# Substitutions in an antibody Fv against a DUF721 domain-containing protein

The target was a DUF721 domain-containing protein from Bacteroidota.

Target sequence: MRKSNTENIGNLLQDFVRILNIDEKLKETKIISAWEKLVGKRISKATSNIYIRNHILYVHVSSSIVRQELSMVKEDLLMRLNTEQAEGLLDKIVIK

Starting Fv, numbered sequentially along each chain: VH: EVQLQQSGAELVRPGALVKLSCKASGFTFTNEENHWVKQRPEQGLELIGWINPKKGKTIYDPKFQDKASITADTSSNTAYLQLSSLTSEDTAVYYCARLWGIQSLYWGQGTTLTVSS VL: DIKMTQSPSSMSASLGESVTITCKASRDLSNKLSWYQQKPWKSPKTLIYYATMLDDGVPSRFSGSGSGQDYSLTISSLESDDTATYYCLQNYSPPYTFGSGTKLELK

Co-folded model of the target and the binder:
């Protein structure tokens, strides 16, 4: 009985974590797929890699001019992404 | 990919009422602000007003407070501009514009309104 | 409401010249200012947003500068296609307000 209760609680926690991970992945996919429409083709073409890790959006750019431009709008972009696409998922944006 | 399609040209008599529409398609943000802008022939751009349909907030330029009524239907992604008590001074092209991406307005093709006796 | 003072109201310039259009706001816009080009019988087209950022498809001969209350649009190496009216717009606070426009004609 005690062993059975422990296994049941463990299974419920695993299901809960799995559901949270699926929802988070769906939000991440929405954010990444929306990148070109959000920043335009010029900036999107300069984006060599984009991903989310530990609630941080990492954006790798090939142009120092684009890096500077993204840095100027980074706080507005974070707010807009969290309100419209991320629903509070992102803590910050890092531009590399 | 984001497109704003405005309703067709209108020819109306003075004193009439007209309702213009602006439908957005493509990827849109839910808090998008919709603006209506008037341009009389060979004149500059005049803001009529602005609506945020999610927040239910509407702001008018004082010149248009008694002339214009701005509404929106979020289910059809459409904004409306109603103009009442039309005069020849209302003859203009009317544009809708929506905020998109990083602080840029996207413009519709314009609707020509002609008020003629 | 934020007042936008745009100058000049009109100008003439030759092909290949450089021109500058200015826009002064009644308060600090924190670079939330955009520039639009409008050709006859067409809707406005975005050139510059956030004071300095080129919109997609805009030639690099267009540039924006300024901060605070004072902003400029510069068009270098003028081409015949640049004949248009240019407007600034403050995107700082609704209701967003336009400059009065600058009509650019080529000699």
């Amino acid at each position: 009985m005690r062993k059975s209760n422990t296994e049941n609680i463990g299974n419920l926690l695993q299901d809960f974590v799995r559901i949270l991970n699926i929802d988070e992945k769906l939000k991440e996919t929405k954010i990444i797929s929306a990148w070109e429409k959000l920043v335009g083709k010029r900036i999107s073409k300069a984006t060599s890699n984009i991903y989310i890790r530990n609630h941080i959006l990492y954006v790798h750019v090939s142009s120092s001019i684009v890096r500077q431009e993204l840095s100027m709008v980074k706080e507005d972009l974070l707010m807009r992404l969290n309100t419209e696409q991320a629903e509070g998922l992102l803590d910050k944006i890092v531009i590399k | 990919e984001v497109q704003l399609q405005q309703s067709g040209a209108e020819l109306v008599r003075p004193g009439a009422l007209v309702k213009l529409s602006c439908k957005a398609s493509g990827f849109t943000f839910t808090n998008e602000e919709n603006h209506w802008v008037k341009q009389r022939p060979e004149q500059g751009l005049e803001l009529i007003g602005w609506i945020n349909p999610k927040k239910g907030k509407t702001i008018y330029d004082p010149k248009f407070q008694d002339k214009a009524s701005i509404t929106a239907d979020t289910s059809s992604n459409t904004a409306y501009l109603q103009l009442s008590s039309l005069t020849s001074e209302d003859t203009a092209v009317y544009y809708c514009a929506r905020l998109w991406g990083i602080q840029s307005l996207y413009w519709g093709q314009g609707t020509t309104l002609t008020v003629s006796s | 409401d934020i007042k936008m003072t745009q100058s000049p109201s009109s100008m003439s310039a030759s092909l290949g010249e450089s021109v500058t259009i200015t826009c002064k706001a009644s308060r600090d816009l924190s670079n939330k200012l955009s520039w639009y080009q409008q050709k006859p019988w067409k809707s406005p087209k975005t050139l510059i947003y956030y004071a300095t950022m080129l919109d997609d498809g805009v030639p690099s001969r267009f540039s924006g500068s300024g901060s605070g209350q004072d902003y400029s649009l510069t068009i270098s190496s003028l081409e015949s296609d640049d004949t248009a009216t240019y407007y600034c717009l403050q995107n700082y606070s609704p209701p967003y307000t336009f400059g009065s426009g600058t009509k650019l004609e080529l000699k």

All structures and binding effects described here were predicted by computation, and none was measured.

## CDR-H1, CDR-H3 and CDR-L2

In round 1, heavy-chain F29Y/W100L left predicted affinity about the same. Tyr29 lay against target Leu38 and Glu84, as Phe29 had, and also reached Gln85, while heavy-chain Thr30 lost a hydrogen bond to Glu84. These changes may have offset each other. Neither side chain at position 100 engaged the target steadily, and the starting Fv remained the parent sequence.

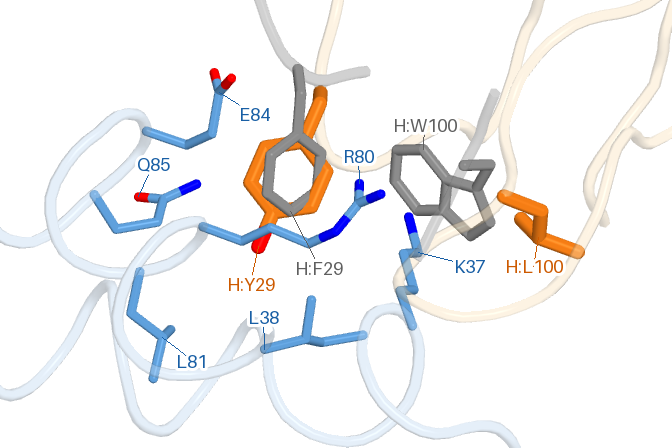
Heavy-chain F29Y/W100L near target Leu38, Glu84 and Gln85, with old side chains in gray, new ones in orange and target residues in blue. Only one of the repeated predictions is pictured each time, with dashes for its possible hydrogen bonds; the text goes by what most predictions agree on, which may be fewer bonds.

Round 2 paired heavy-chain L99Y with light-chain Y50R, and predicted affinity was lower. Leu99 had only grazed target Arg80, whereas Tyr50 had rested on target Met72 and Val73. The variant could not be placed reliably, so its contacts were unknown. A charged arginine may have suited that nonpolar patch poorly, although the larger residue at position 99 could also have contributed.

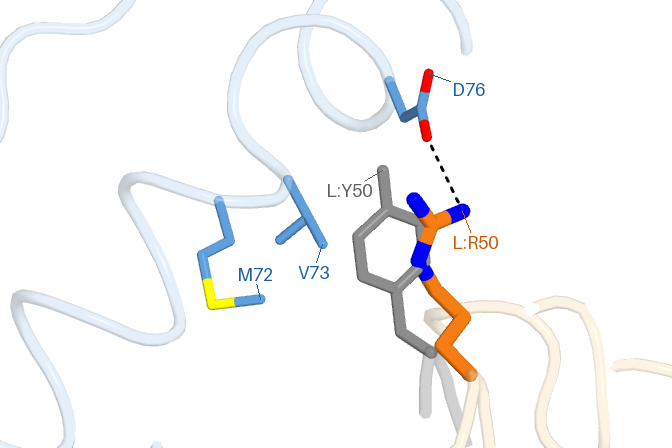
Light-chain Y50R beside target Met72, Val73 and Asp76.

Heavy-chain W100Q with light-chain T52N gave a predicted loss in round 3. Trp100 had made no lasting contact, and Thr52 had only brushed target Met72. No dependable binding geometry emerged for the variant, and such sparse original contacts did not explain the result.

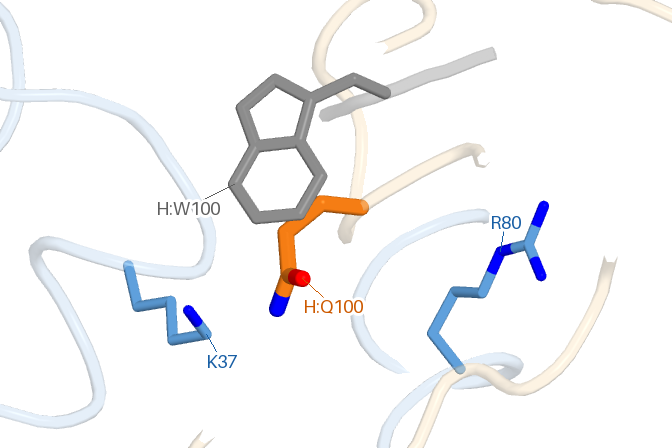
Heavy-chain W100Q near target Lys37 and Arg80.

Round 4 introduced light-chain M53I/D55A, and predicted affinity was higher. Ile53 kept the contacts of Met53 with target Glu69 and Met72, while position 55 had no steady partner before or after. A less flexible, branched side chain may have fitted the same surface more economically, or removing a charge may have settled the loop. Both substitutions entered the parent sequence.

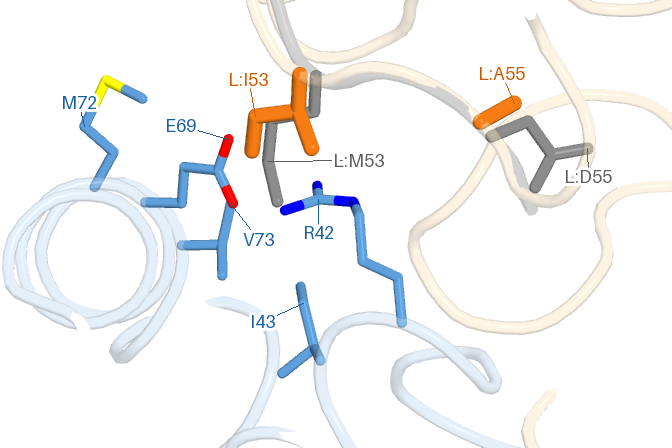
Light-chain M53I/D55A with target Arg42, Glu69 and Met72.

In round 5, light-chain T52N/I53M produced a large predicted loss. In the parent sequence, Thr52 skimmed target Met72 and Ile53 sat against Glu69 and Met72, but the variant's placement was uncertain. Both variants containing Asn52 had fared poorly, which cast suspicion on it, although its effect could not be separated from the return to Met53.

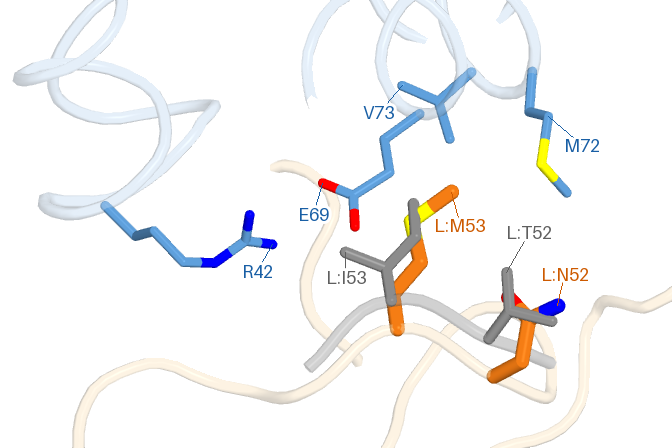
Light-chain T52N/I53M beside target Glu69 and Met72.

Heavy-chain F29S with light-chain T52S made little difference to predicted affinity in round 6 and was not retained. Phe29 had contacted target Leu38, Glu84 and Gln85, whereas Ser29 reached only Glu84, and heavy-chain Thr30 lost its backbone hydrogen bond to that residue. Ser52 stayed peripheral, near target Glu69 and Met72. The aromatic ring at position 29 appeared less important than its contacts implied.

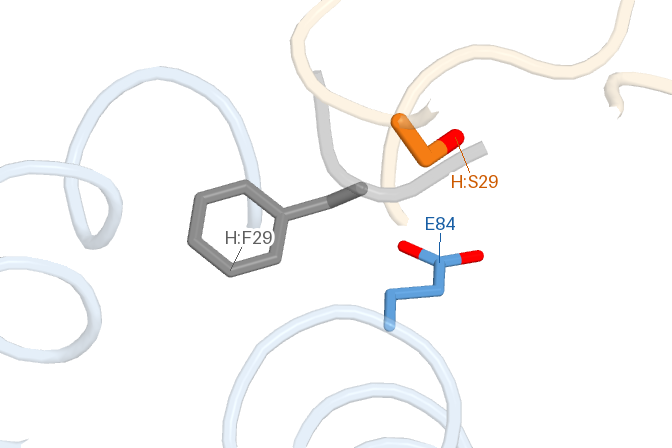
Heavy-chain F29S near target Glu84, with the old binder superimposed on the new pose.

## CDR-H3 and the surrounding loops

Round 7 combined heavy-chain L99P/W100L with light-chain L29I for a predicted gain, and all three joined the parent sequence. Positions 99 and 100 retained only glancing contacts with target Arg80 and Lys37, respectively, and light-chain position 29 still had no steady target contact. Elsewhere, heavy-chain Asn31 came to rest on target Thr83, and heavy-chain Phe29 exchanged target Glu84 for Lys37. Proline restricts the backbone and may have helped shape CDR-H3, but no single substitution could be credited.

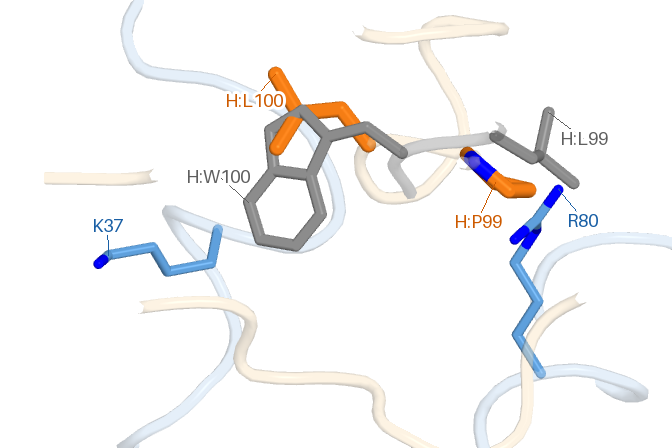
Heavy-chain L99P/W100L near target Lys37 and Arg80.

With heavy-chain L100Q and light-chain T52R in round 8, predicted affinity was lower. Gln100 remained marginal, brushing target Leu38 as well as Lys37, and Arg52 lay more fully against target Met72 than threonine had. Heavy-chain Phe29 moved back from target Lys37 to Glu84, and heavy-chain Glu32 also came close to Glu84. Repulsion between these carboxylates may have outweighed the added packing.

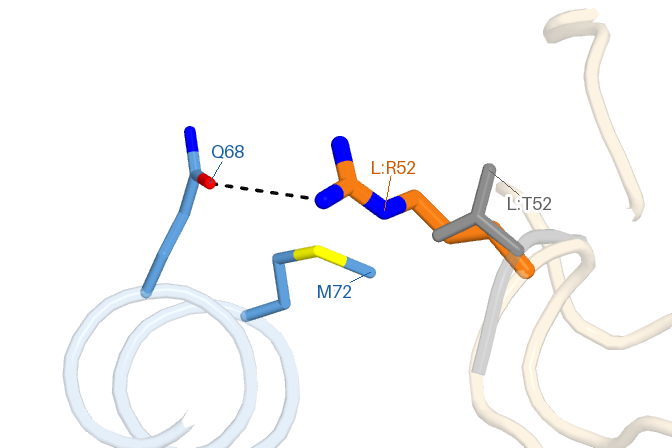
Light-chain T52R beside target Gln68 and Met72.

Heavy-chain T30Q/G101D brought a large predicted loss in round 9. Thr30 had hydrogen-bonded to target Glu84 through both backbone and side chain, whereas Gln30 scarcely reached it. Asp101 preserved the backbone hydrogen bond of Gly101 to target Arg80 and added contact with Leu38. However, heavy-chain Glu32 again approached Glu84, and CDR-H1 lost packing against target Lys37, Thr83 and Gln85. Disruption of the polar network around Glu84 was a plausible cause.

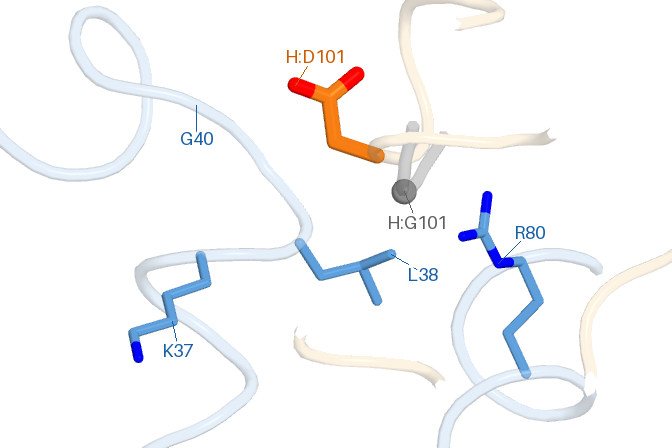
Heavy-chain G101D near target Leu38 and Arg80.

Round 10 tested heavy-chain Q103L with light-chain D56S, and predicted affinity was much lower. Gln103 had lightly touched target Val39 and Gly40. Asp56 had fitted against target Gly40 and Lys41 and hydrogen-bonded to the backbone of Lys41 and Arg42. A carboxylate suits the exposed backbone amides at the start of a helix, and a short, neutral serine may have replaced it poorly. The variant's structure was too uncertain to confirm this.

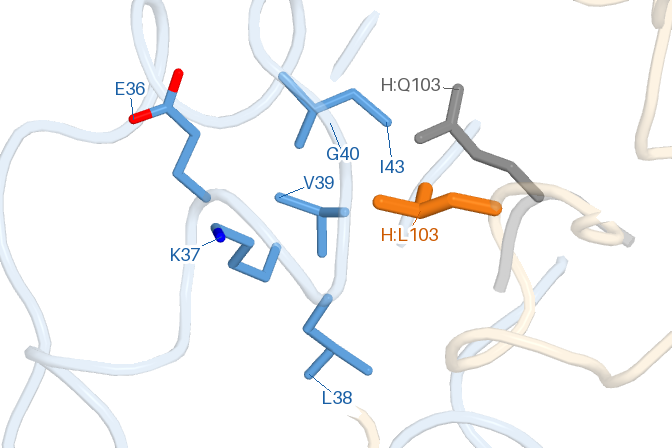
Heavy-chain Q103L near target Val39 and Gly40, with the variant overlaid on the earlier design's pose.

## CDR-L2 near target Arg42, with CDR-H3 and CDR-L3

In round 11, heavy-chain S104G with light-chain L54I yielded a predicted gain, and both were carried into the parent sequence. Ile54 settled against target Arg42, which Leu54 had only grazed. Position 104 had no steady contact as serine or glycine, but neighbouring heavy-chain Gln103 gained a hydrogen bond to the backbone of target Lys37. Glycine's backbone freedom may have allowed that adjustment.

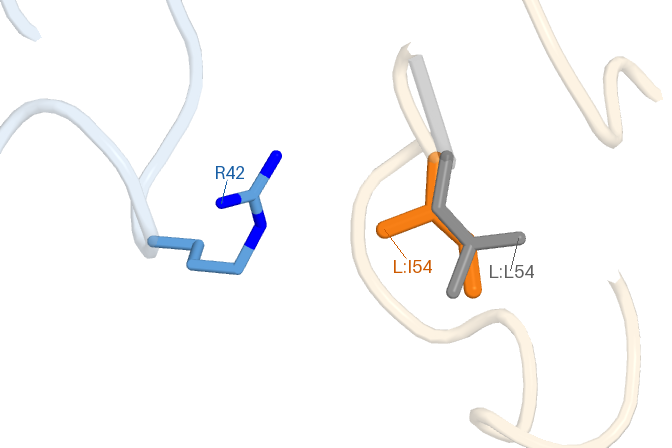
Light-chain L54I beside target Arg42.

Light-chain I54L/S93N left predicted affinity essentially unchanged in round 12, and the parent sequence was kept. Restoring leucine loosened the contact with target Arg42, while neither Ser93 nor Asn93 engaged the target consistently. Unless Asn93 compensated indirectly, the closer fit of Ile54 mattered little, which pointed tentatively to heavy-chain Gly104 as the source of the preceding gain.

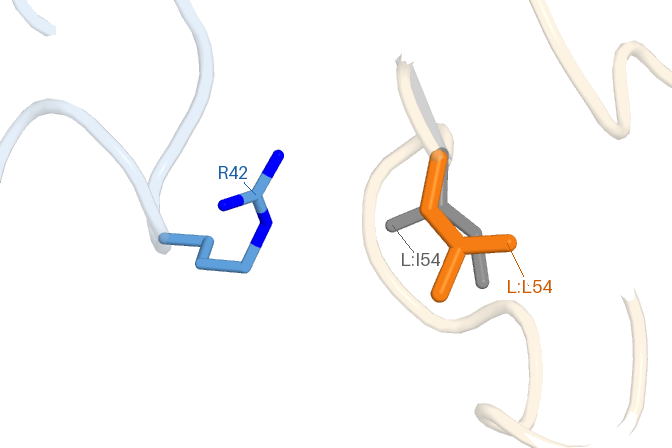
Light-chain I54L beside target Arg42.

## Loops facing the target helices

Round 13 introduced heavy-chain N31H/G101I/I102R, with a large predicted loss. Asn31 had contacted target Thr83 and Glu84, and the Gly101 backbone had bonded to target Arg80. Ile102 had nestled among target Leu38, Val39 and Leu77, forming a backbone-to-backbone hydrogen bond with Leu38. The variant had no reliable placement. Putting a charge into that hydrophobic patch was probably costly, though added bulk at the other positions may also have interfered.

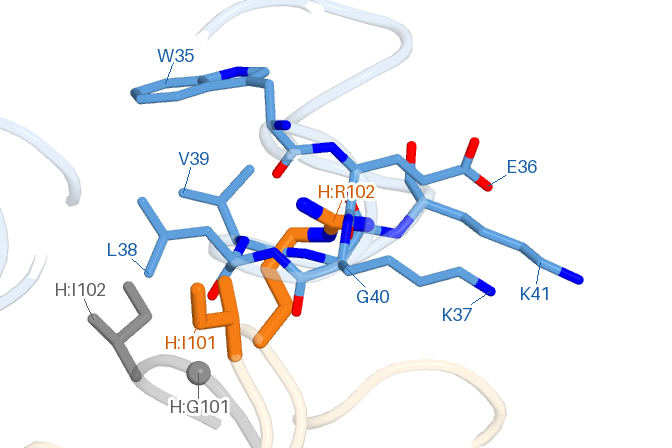
Heavy-chain G101I/I102R near target Lys37, Leu38 and Val39, with the variant overlaid on the earlier design's pose.

Heavy-chain F29Y with light-chain Y50N/T52M gave much lower predicted affinity in round 14. Tyr29 gained a hydrogen bond to the backbone of target Ala34, and Met52 met target Met72 more closely than Thr52 had. Against this, Asn50 kept the contact of Tyr50 with target Val73 but lost Asp76, and heavy-chain Thr28 and Asn31 lost their packing against target Ala34 and Thr83, respectively. Since Tyr29 had been tolerated in round 1, albeit in another background, the light-chain substitutions were the likelier cause.

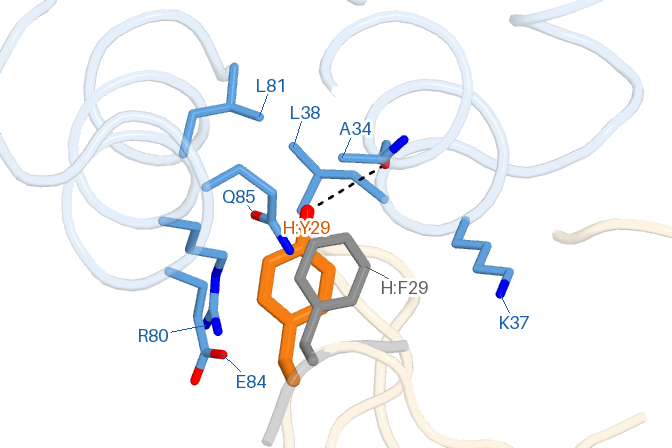
Heavy-chain F29Y among target Ala34, Leu38, Glu84 and Gln85.

In round 15, light-chain Y50F/I53S/D56N led to a large predicted loss. The substitutions removed the hydroxyl from the ring beside target Val73 and Asp76, the hydrophobic bulk against Glu69 and Met72, and the charge facing the backbone of Lys41 and Arg42. New contacts could not be assigned with confidence. The outcome was consistent with a need for Asp56, although neither this round nor round 10 isolated it.

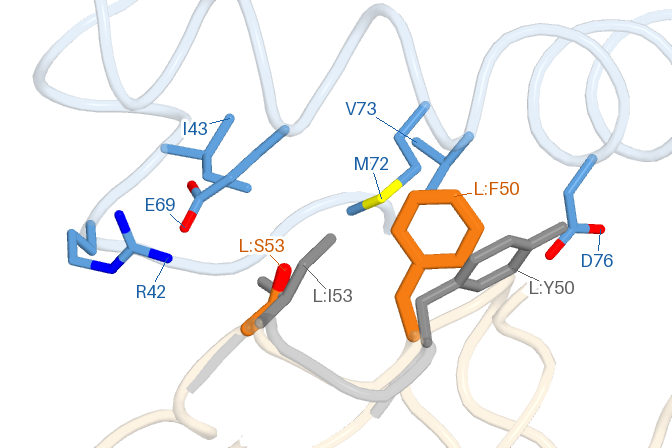
Light-chain Y50F/I53S near target Glu69, Met72, Val73 and Asp76, with the variant overlaid on the earlier design's pose.

Heavy-chain E32W/I102F made predicted affinity much lower in round 16. Glu32 had formed a salt bridge with target Arg80, whereas Trp32 found no steady partner. Phe102 kept the backbone hydrogen bond to target Leu38 and the packing against Leu38 and Leu77, but exchanged Val39 for Arg80. The Fv shifted, separating heavy-chain Thr28 from target Ala34 and Lys37, and heavy-chain Phe29 from Leu38. The missing salt bridge, the larger ring or both may have been responsible.

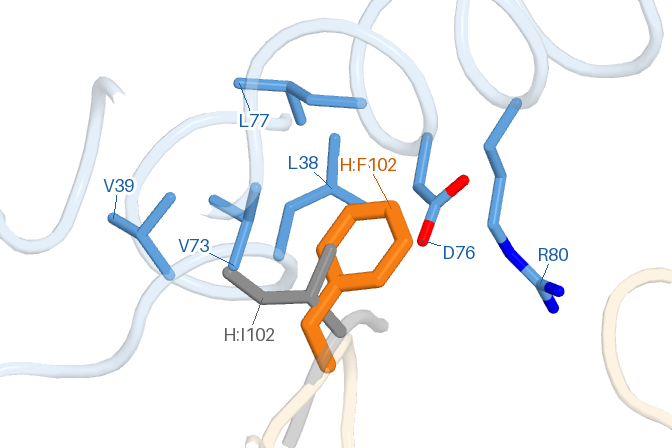
Heavy-chain I102F among target Leu38, Val39, Leu77 and Arg80.

## The interface as a whole

The best design was the parent sequence established in round 11, carrying heavy-chain L99P/W100L/S104G and light-chain L29I/M53I/L54I/D55A. Its predicted affinity was much higher than that of the starting Fv, and its interface was modelled with moderate confidence.

Final Fv: VH: EVQLQQSGAELVRPGALVKLSCKASGFTFTNEENHWVKQRPEQGLELIGWINPKKGKTIYDPKFQDKASITADTSSNTAYLQLSSLTSEDTAVYYCARPLGIQGLYWGQGTTLTVSS VL: DIKMTQSPSSMSASLGESVTITCKASRDISNKLSWYQQKPWKSPKTLIYYATIIADGVPSRFSGSGSGQDYSLTISSLESDDTATYYCLQNYSPPYTFGSGTKLELK

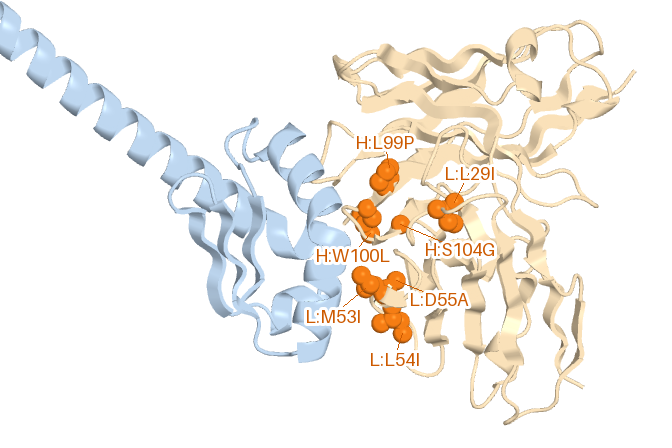
The whole final complex, with the target in pale blue, the binder in pale orange and side chains that differ from the start as orange spheres.

On the heavy chain, the predictions favored an aliphatic Ile102 against target Leu38, Val39 and Leu77, an acidic Glu32 and a small Gly101 at target Arg80, and a short, hydrogen-bonding Thr30 at target Glu84. On the light chain, they favored an aromatic Tyr50 over target Val73 and Asp76, a branched Ile53 against Glu69 and Met72, and an acidic Asp56 at the backbone of Lys41 and Arg42. Predicted gains also accompanied heavy-chain Pro99 and Gly104, possibly through loop shape, while heavy-chain position 29 and light-chain position 54 appeared more tolerant.

The predictions disfavored variants that put arginine on the nonpolar patches, removed either acidic anchor, brought heavy-chain Glu32 near target Glu84, or placed asparagine, arginine or methionine at light-chain position 52. Because every round changed several residues together, these preferences for individual positions remained inferences.